Interviewer: The binder, a nanobody, covers a largely helical surface of bacterial 30S ribosomal protein S23.

The target is: MNVKVIKSYRDLIVWQKAHALGKKVIEICSKFPNIEEARIIKKQFIRAATSIPANIAEGYGGNKGRVFQNSLTIARRETTETDYWLLLSYELGYISHVSIKIFID

The starting binder is: EVQLVESGGGLVKPGGSLRLSCAASGFTFSLSAMAWFRQAPGKEREFVSKIAIIGIIEYADSVKGRFTISRDNAKNSLYLQMNSLRAEDTAVYYCARDIVSRRSSSLIWGQGTLVTVSS

In silico complex, binder last:
């Protein structure tokens, strides 16, 4: 009998995927052109992406119930926002066709 | 023309499994967030699961641990693996393209596939 014991937010698969995503976003943003518009977009993109695992971790540390559900709701909204900044960055040409395929692989 | 065609529904006993598929065409599937919704007789359509463009997955609490959403971008296909099925899972299941924007609320729906869980 194999029982998976969750001892920390780091054991949550959803957190692990969100954490890896945050790193990938920072990496792809390092390739953005050095212009003001791209820096503004990069700030929003990185903020949204890194907020996902941060809110999962914060919610896990609180009492399960209202605090945990509120943090998960925020993480879901940040996921949608991260999708938005990815699409905008691609449409503006800050992410190449090759890079976006690798990113979403 | 955007098309979403669901398949894999049917009659299954409680505790059984089904795998739903959704074949998508007419849009860039890999750059779309995709979702499953369901509608039981006499009830409003309810959220089941979503997979974001970035790969983060959501489940409704009622299906978490039993259902698994997945996608195959090479085949333009979305899947829902449904395990440990219960009578309350009986519904028409819809594939949906979720328009990613806080300024847009548009969803494009498939035709639906009926899942019946009955003894």

Numbering runs sequentially along each chain, not by an antibody scheme. What kind of evidence do we have?

Designer: Every structure and binding effect here is computed, and none is measured.

Interviewer: Give me a call on the binder edit E58Y: keep, cut, or indifferent?

Designer: Indifferent; predicted binding is flat. Glu58, in the binder's CDR2 loop, forms a salt bridge with target Arg76. Tyrosine trades that for packing and hydrogen bonds with target Thr79 and Ala75, apparently an even exchange. The starting design remains the incumbent, our best so far.

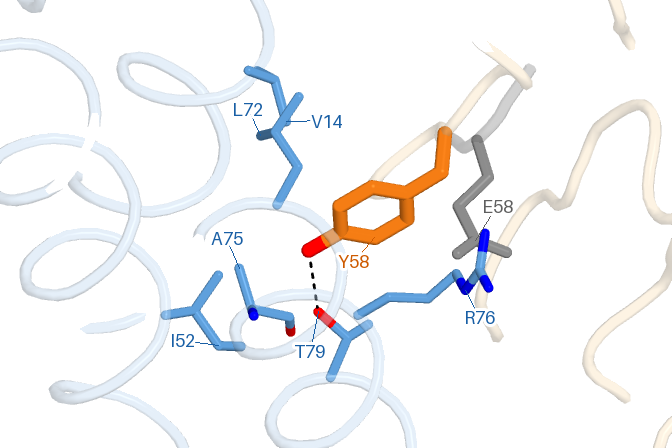
E58Y near target Ala75, Arg76 and Thr79, with the old side chain gray, the new one orange and target residues blue. In every panel, a dashed line is a polar contact in that particular model; some don't hold up in repeat predictions, and the text doesn't count them.

Interviewer: Does L31T/I53F/E58Y/R102N improve affinity?

Designer: No, predicted affinity drops sharply, with no reliable pose. In the incumbent, binder Leu31 lies against target Tyr90 and Ile100, binder Ile53 against target Asp83 and Leu87, and binder Arg102 pairs with target Glu81. All three change together, so none takes the blame alone.

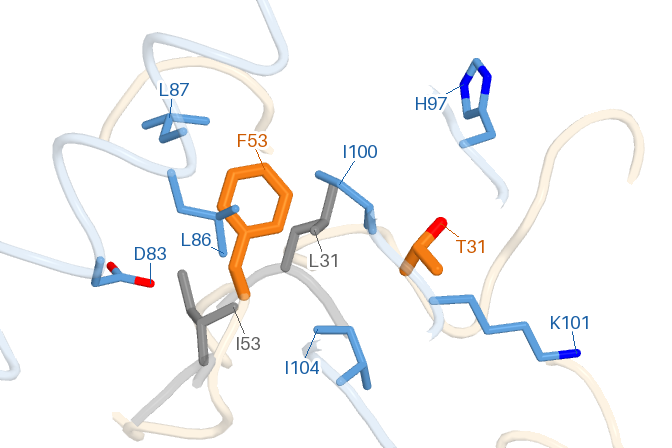
I53F and L31T near target Asp83, Leu87 and Ile100.

Interviewer: Assess whether S30T/I53E damages binding.

Designer: It does; modelled binding suffers badly, and the binder's placement is uncertain. Binder Ser30 only grazes target Ile104. The likelier cause is I53E, which would put a negative charge beside target Asp83 and hydrophobic Leu87.

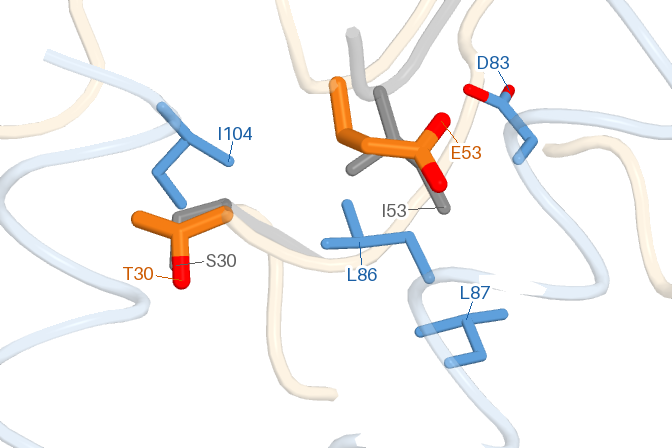
I53E and S30T laid onto the earlier pose, near target Asp83, Leu87 and Ile104.

Interviewer: Is S30R/I53E/I56V/E58Q worse at binding than the incumbent?

Designer: Yes, it's predicted to be far worse, again without a trustworthy pose. I53E recurs, which adds suspicion without proof. The variant also shortens binder Ile56, which rests on target Lys17, Ala18 and Thr79, and removes the charge facing target Arg76.

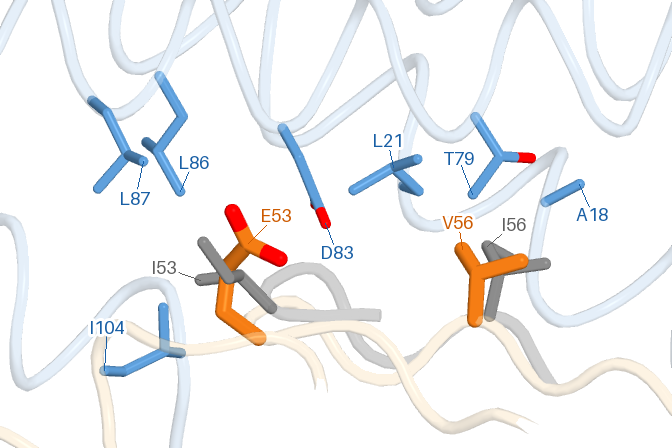
I53E and I56V laid onto the earlier pose, near target Ala18, Thr79, Asp83 and Leu87.

Interviewer: Tell me if A52Y/V100P compromises binding.

Designer: It doesn't; predicted binding strengthens, and both edits carry forward. Binder Ala52 hardly reaches the target, whereas tyrosine meets target Thr79, Thr80 and Asp83. In CDR3, proline keeps valine's contact with target Asp83, adds Tyr84 and may stiffen the loop. Either edit could supply the gain.

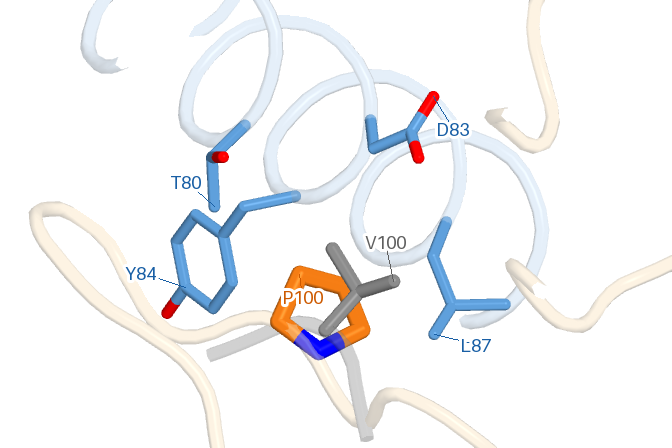
V100P near target Thr80, Asp83, Tyr84 and Leu87.

Interviewer: Your call on E58Y in this background: keep, cut, or indifferent?

Designer: Keep; computed binding improves. The salt bridge goes, while the ring lies against target Val14, Arg76 and Thr79, and the hydroxyl bonds to Thr79 and the Ala75 backbone. Binder Tyr52 also gains a hydrogen bond to target Thr80. The same edit is neutral in the starting design, so its value seems to depend on its surroundings.

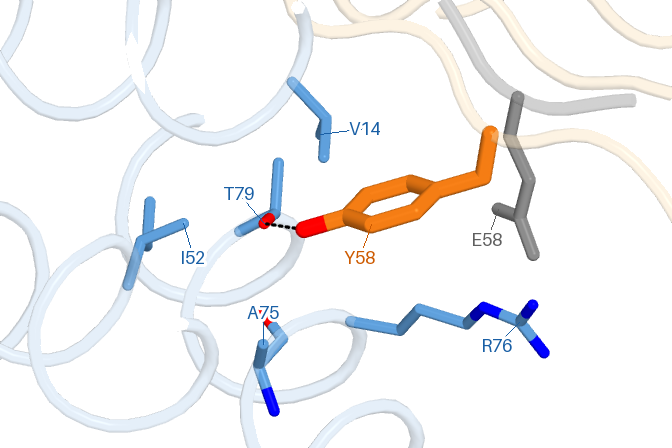
E58Y near target Val14, Ala75, Arg76 and Thr79.

Interviewer: Could you tell me whether G55S improves affinity?

Designer: No, expected affinity is steady, so glycine stays. This CDR2 position only brushes target Lys17 and Phe103. Serine adds a hydrogen bond to the Phe103 backbone, perhaps merely replacing one with water.

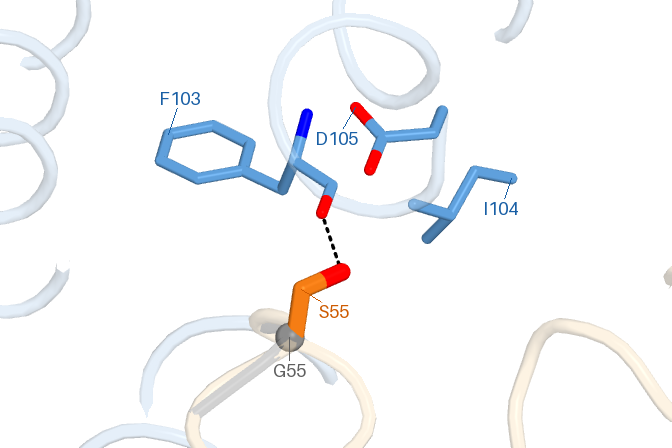
G55S near target Phe103, Ile104 and Asp105.

Interviewer: Does R102P damage binding?

Designer: It doesn't; predicted binding is stable, and the incumbent stands. Binder Arg102 contacts target Glu81, Tyr84 and Trp85, while proline keeps only Tyr84. The salt bridge to Glu81 looks dispensable here, possibly because a stiffer loop compensates.

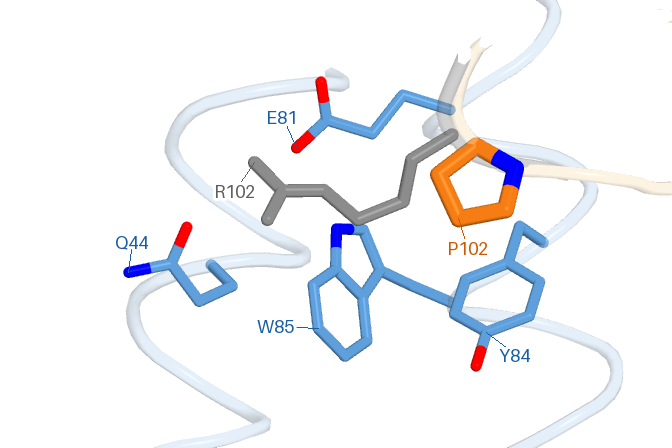
R102P near target Glu81, Tyr84 and Trp85.

Interviewer: Is Y52A/I54V/D98E/S105R worse than the incumbent?

Designer: No, it's predicted to bind better, and all four edits carry forward. Binder Val54 keeps isoleucine's contact with target Leu21 and its backbone hydrogen bond to target Asp83, and packs against Asp83 and Phe103 instead of Thr82. Binder Glu98 reaches target Thr80 with a hydrogen bond that aspartate lacks, despite approaching the like charge of Asp83. Binder Ala52 gives up tyrosine's contacts, and binder Arg105 just skims the target. The credit can't be divided.

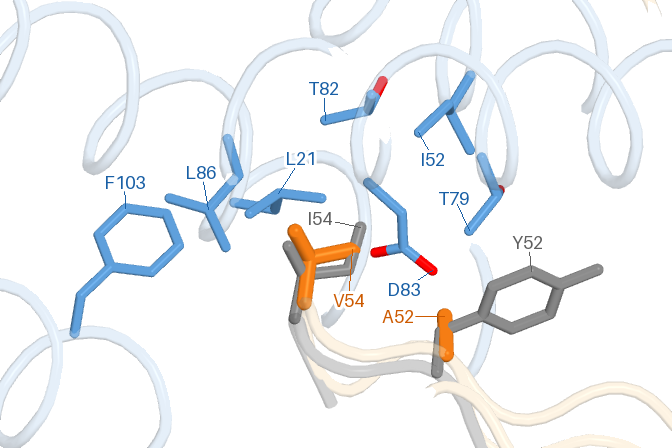
I54V and Y52A near target Leu21, Thr79, Asp83 and Phe103.

Interviewer: Tell me if Y58E compromises binding.

Designer: Yes, modelled binding weakens, so tyrosine stays. Glutamate restores the salt bridge with target Arg76 but loses the packing and hydrogen bonds at Ala75 and Thr79. Those apparently now outweigh the charge pair.

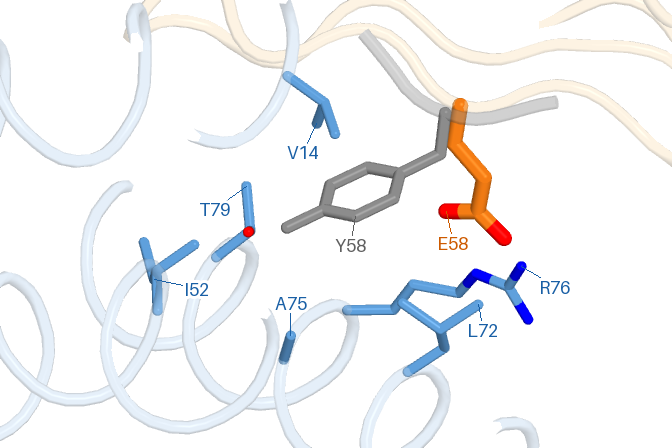
Y58E near target Ala75, Arg76 and Thr79.

Interviewer: Keep, cut, or indifferent on V54W?

Designer: Cut; predicted binding worsens greatly. Tryptophan retains valine's neighbours and adds target Phe45, Thr82 and Leu86. However, binder Ile53 loses its backbone hydrogen bond to target Asp83, binder Leu31 leaves target Tyr90, and binder Ile56 leaves target Thr79. The bulky ring may fit only by displacing the rest of the interface.

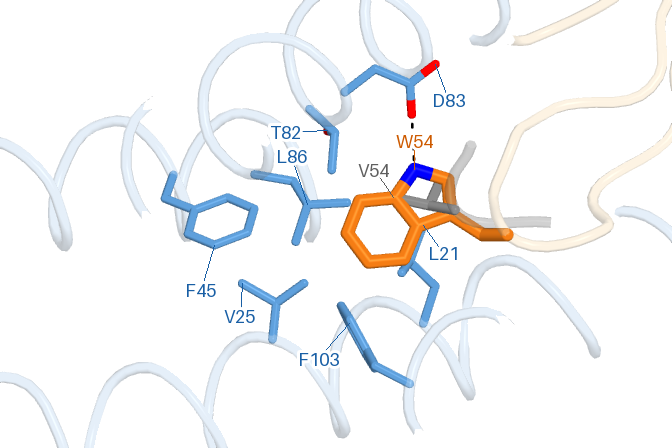
V54W near target Leu21, Phe45, Asp83 and Phe103.

Interviewer: Does R102F improve affinity?

Designer: No, computed affinity falls steeply. Binder Arg102 now bonds to target Gln44, pairs with Glu81 and lies along Tyr84 and Trp85. Phenylalanine keeps only Trp85. Lost charge may not be the whole reason, since proline, which keeps Tyr84, is tolerated in an earlier background.

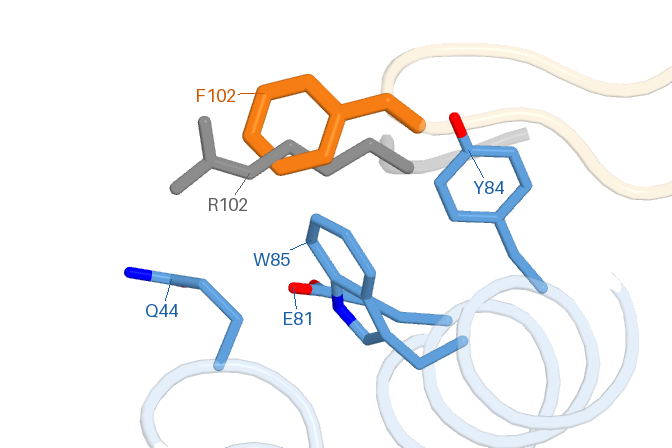
R102F near target Gln44, Glu81, Tyr84 and Trp85.

Interviewer: Assess whether A52S damages binding.

Designer: It does; predicted binding suffers. Alanine and serine both sit just within reach of target Thr79 and Asp83, so the contacts don't explain the loss.

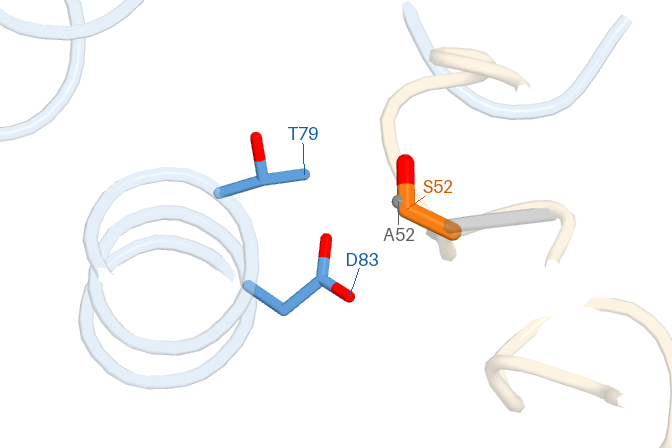
A52S near target Thr79 and Asp83.

Interviewer: Is P100F worse than the incumbent?

Designer: Yes, far worse in the prediction. Binder Pro100 nestles among target Thr80, Asp83, Tyr84 and Leu87. Phenylalanine keeps only Thr80 and Tyr84, and binder Arg102 loses its packing against target Glu81. A compact residue probably suits this helix face better.

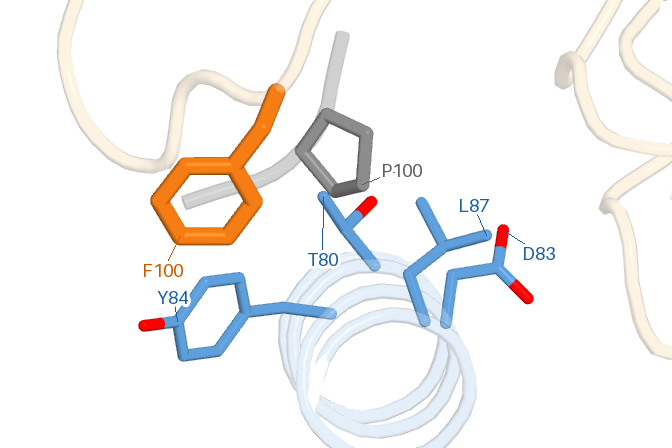
P100F near target Thr80, Asp83, Tyr84 and Leu87.

Interviewer: Tell me if Y58T/P100W/S101Y/R102N compromises binding.

Designer: Yes, modelled binding is severely compromised. Binder Thr58 touches only target Arg76, losing tyrosine's hydrogen bonds. Binder Trp100 lacks proline's hold on target Asp83 and Leu87, and binder Tyr101 and Asn102 make no lasting contact. Several of these losses could contribute.

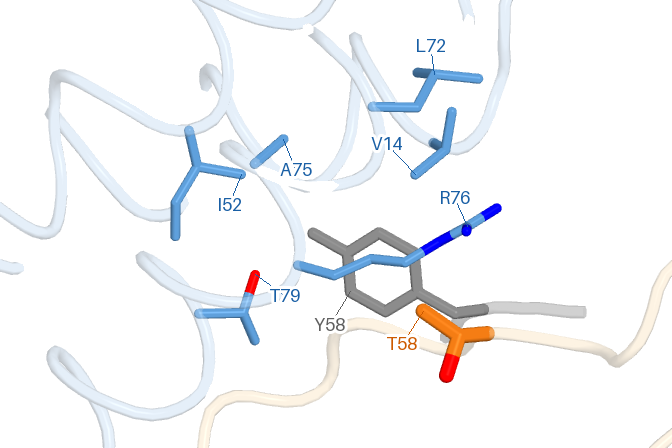
Y58T near target Ala75, Arg76 and Thr79.

Interviewer: Give me a call on S101Y alone.

Designer: Indifferent; predicted binding is flat, and serine stays. Either residue only skims target Thr80, Glu81 and Tyr84. That suggests the previous variant's loss comes from its other edits.

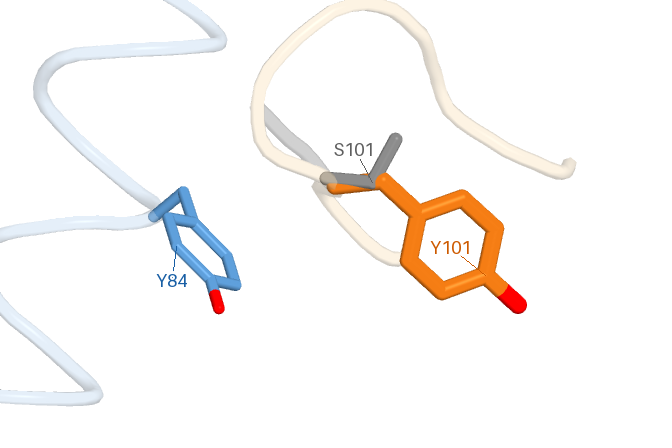
S101Y near target Tyr84.

Interviewer: Does I53Y/I56P/Y58V/R102L improve affinity?

Designer: No, expected affinity plunges, and no dependable pose emerges. The edits replace two packed CDR2 isoleucines, the tyrosine bonded to target Ala75 and Thr79, and the arginine paired with target Glu81. Their effects can't be separated.

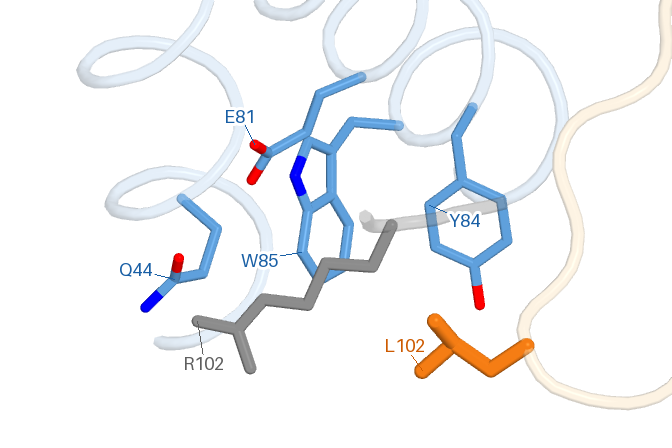
R102L laid onto the earlier pose, near target Gln44, Glu81, Tyr84 and Trp85.

Interviewer: Assess whether V54H damages binding.

Designer: It does; predicted binding suffers heavily, and the binder can't be placed with confidence. Valine sits against target Leu21, Asp83 and Phe103. Histidine is larger and more polar, plausibly a poor match for that partly hydrophobic site.

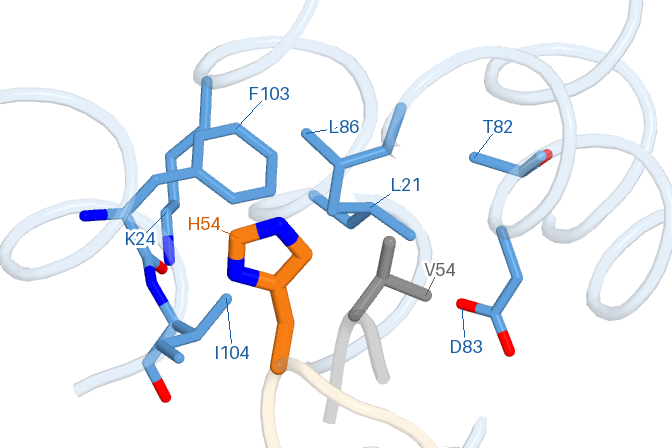
V54H near target Leu21, Asp83 and Phe103.

Interviewer: Which design is best overall?

Designer: The one carrying I54V/E58Y/D98E/V100P/S105R, with position 52 back to alanine. It is predicted to bind far better than the start, and its modelled interface is confident.

Its sequence is: EVQLVESGGGLVKPGGSLRLSCAASGFTFSLSAMAWFRQAPGKEREFVSKIAIVGIIYYADSVKGRFTISRDNAKNSLYLQMNSLRAEDTAVYYCAREIPSRRSRSLIWGQGTLVTVSS

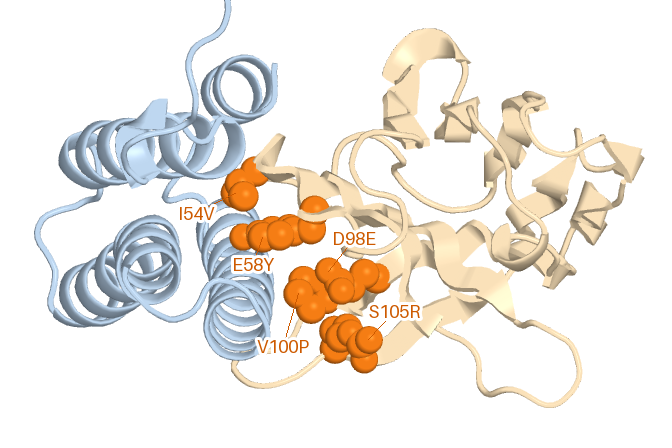
The final complex, with the target pale blue, the binder pale orange and side chains that differ from the start as orange spheres.

Interviewer: What does this target want from a binder?

Designer: The predictions favor aliphatic side chains in CDR2. Binder Ile53, Val54 and Ile56 together cover target Leu21, Thr79, Leu87 and Phe103, with backbone hydrogen bonds from the first two to target Asp83. In the improved backgrounds, they favor tyrosine at binder position 58, reaching target Ala75 and Thr79. In CDR3, they favor compact Pro100 against the target helix, and Arg102 over phenylalanine beside target Glu81 and Tyr84. Binder Leu31 adds hydrophobic packing, and binder Lys50 and Glu98 bond to target Thr80, though none of these is tested alone.

The predictions disfavor large aromatic rings at binder positions 54 and 100, serine at 52 and, less certainly, a negative charge at 53. Extra contacts at one position don't ensure better predicted binding, especially when neighbouring residues lose theirs.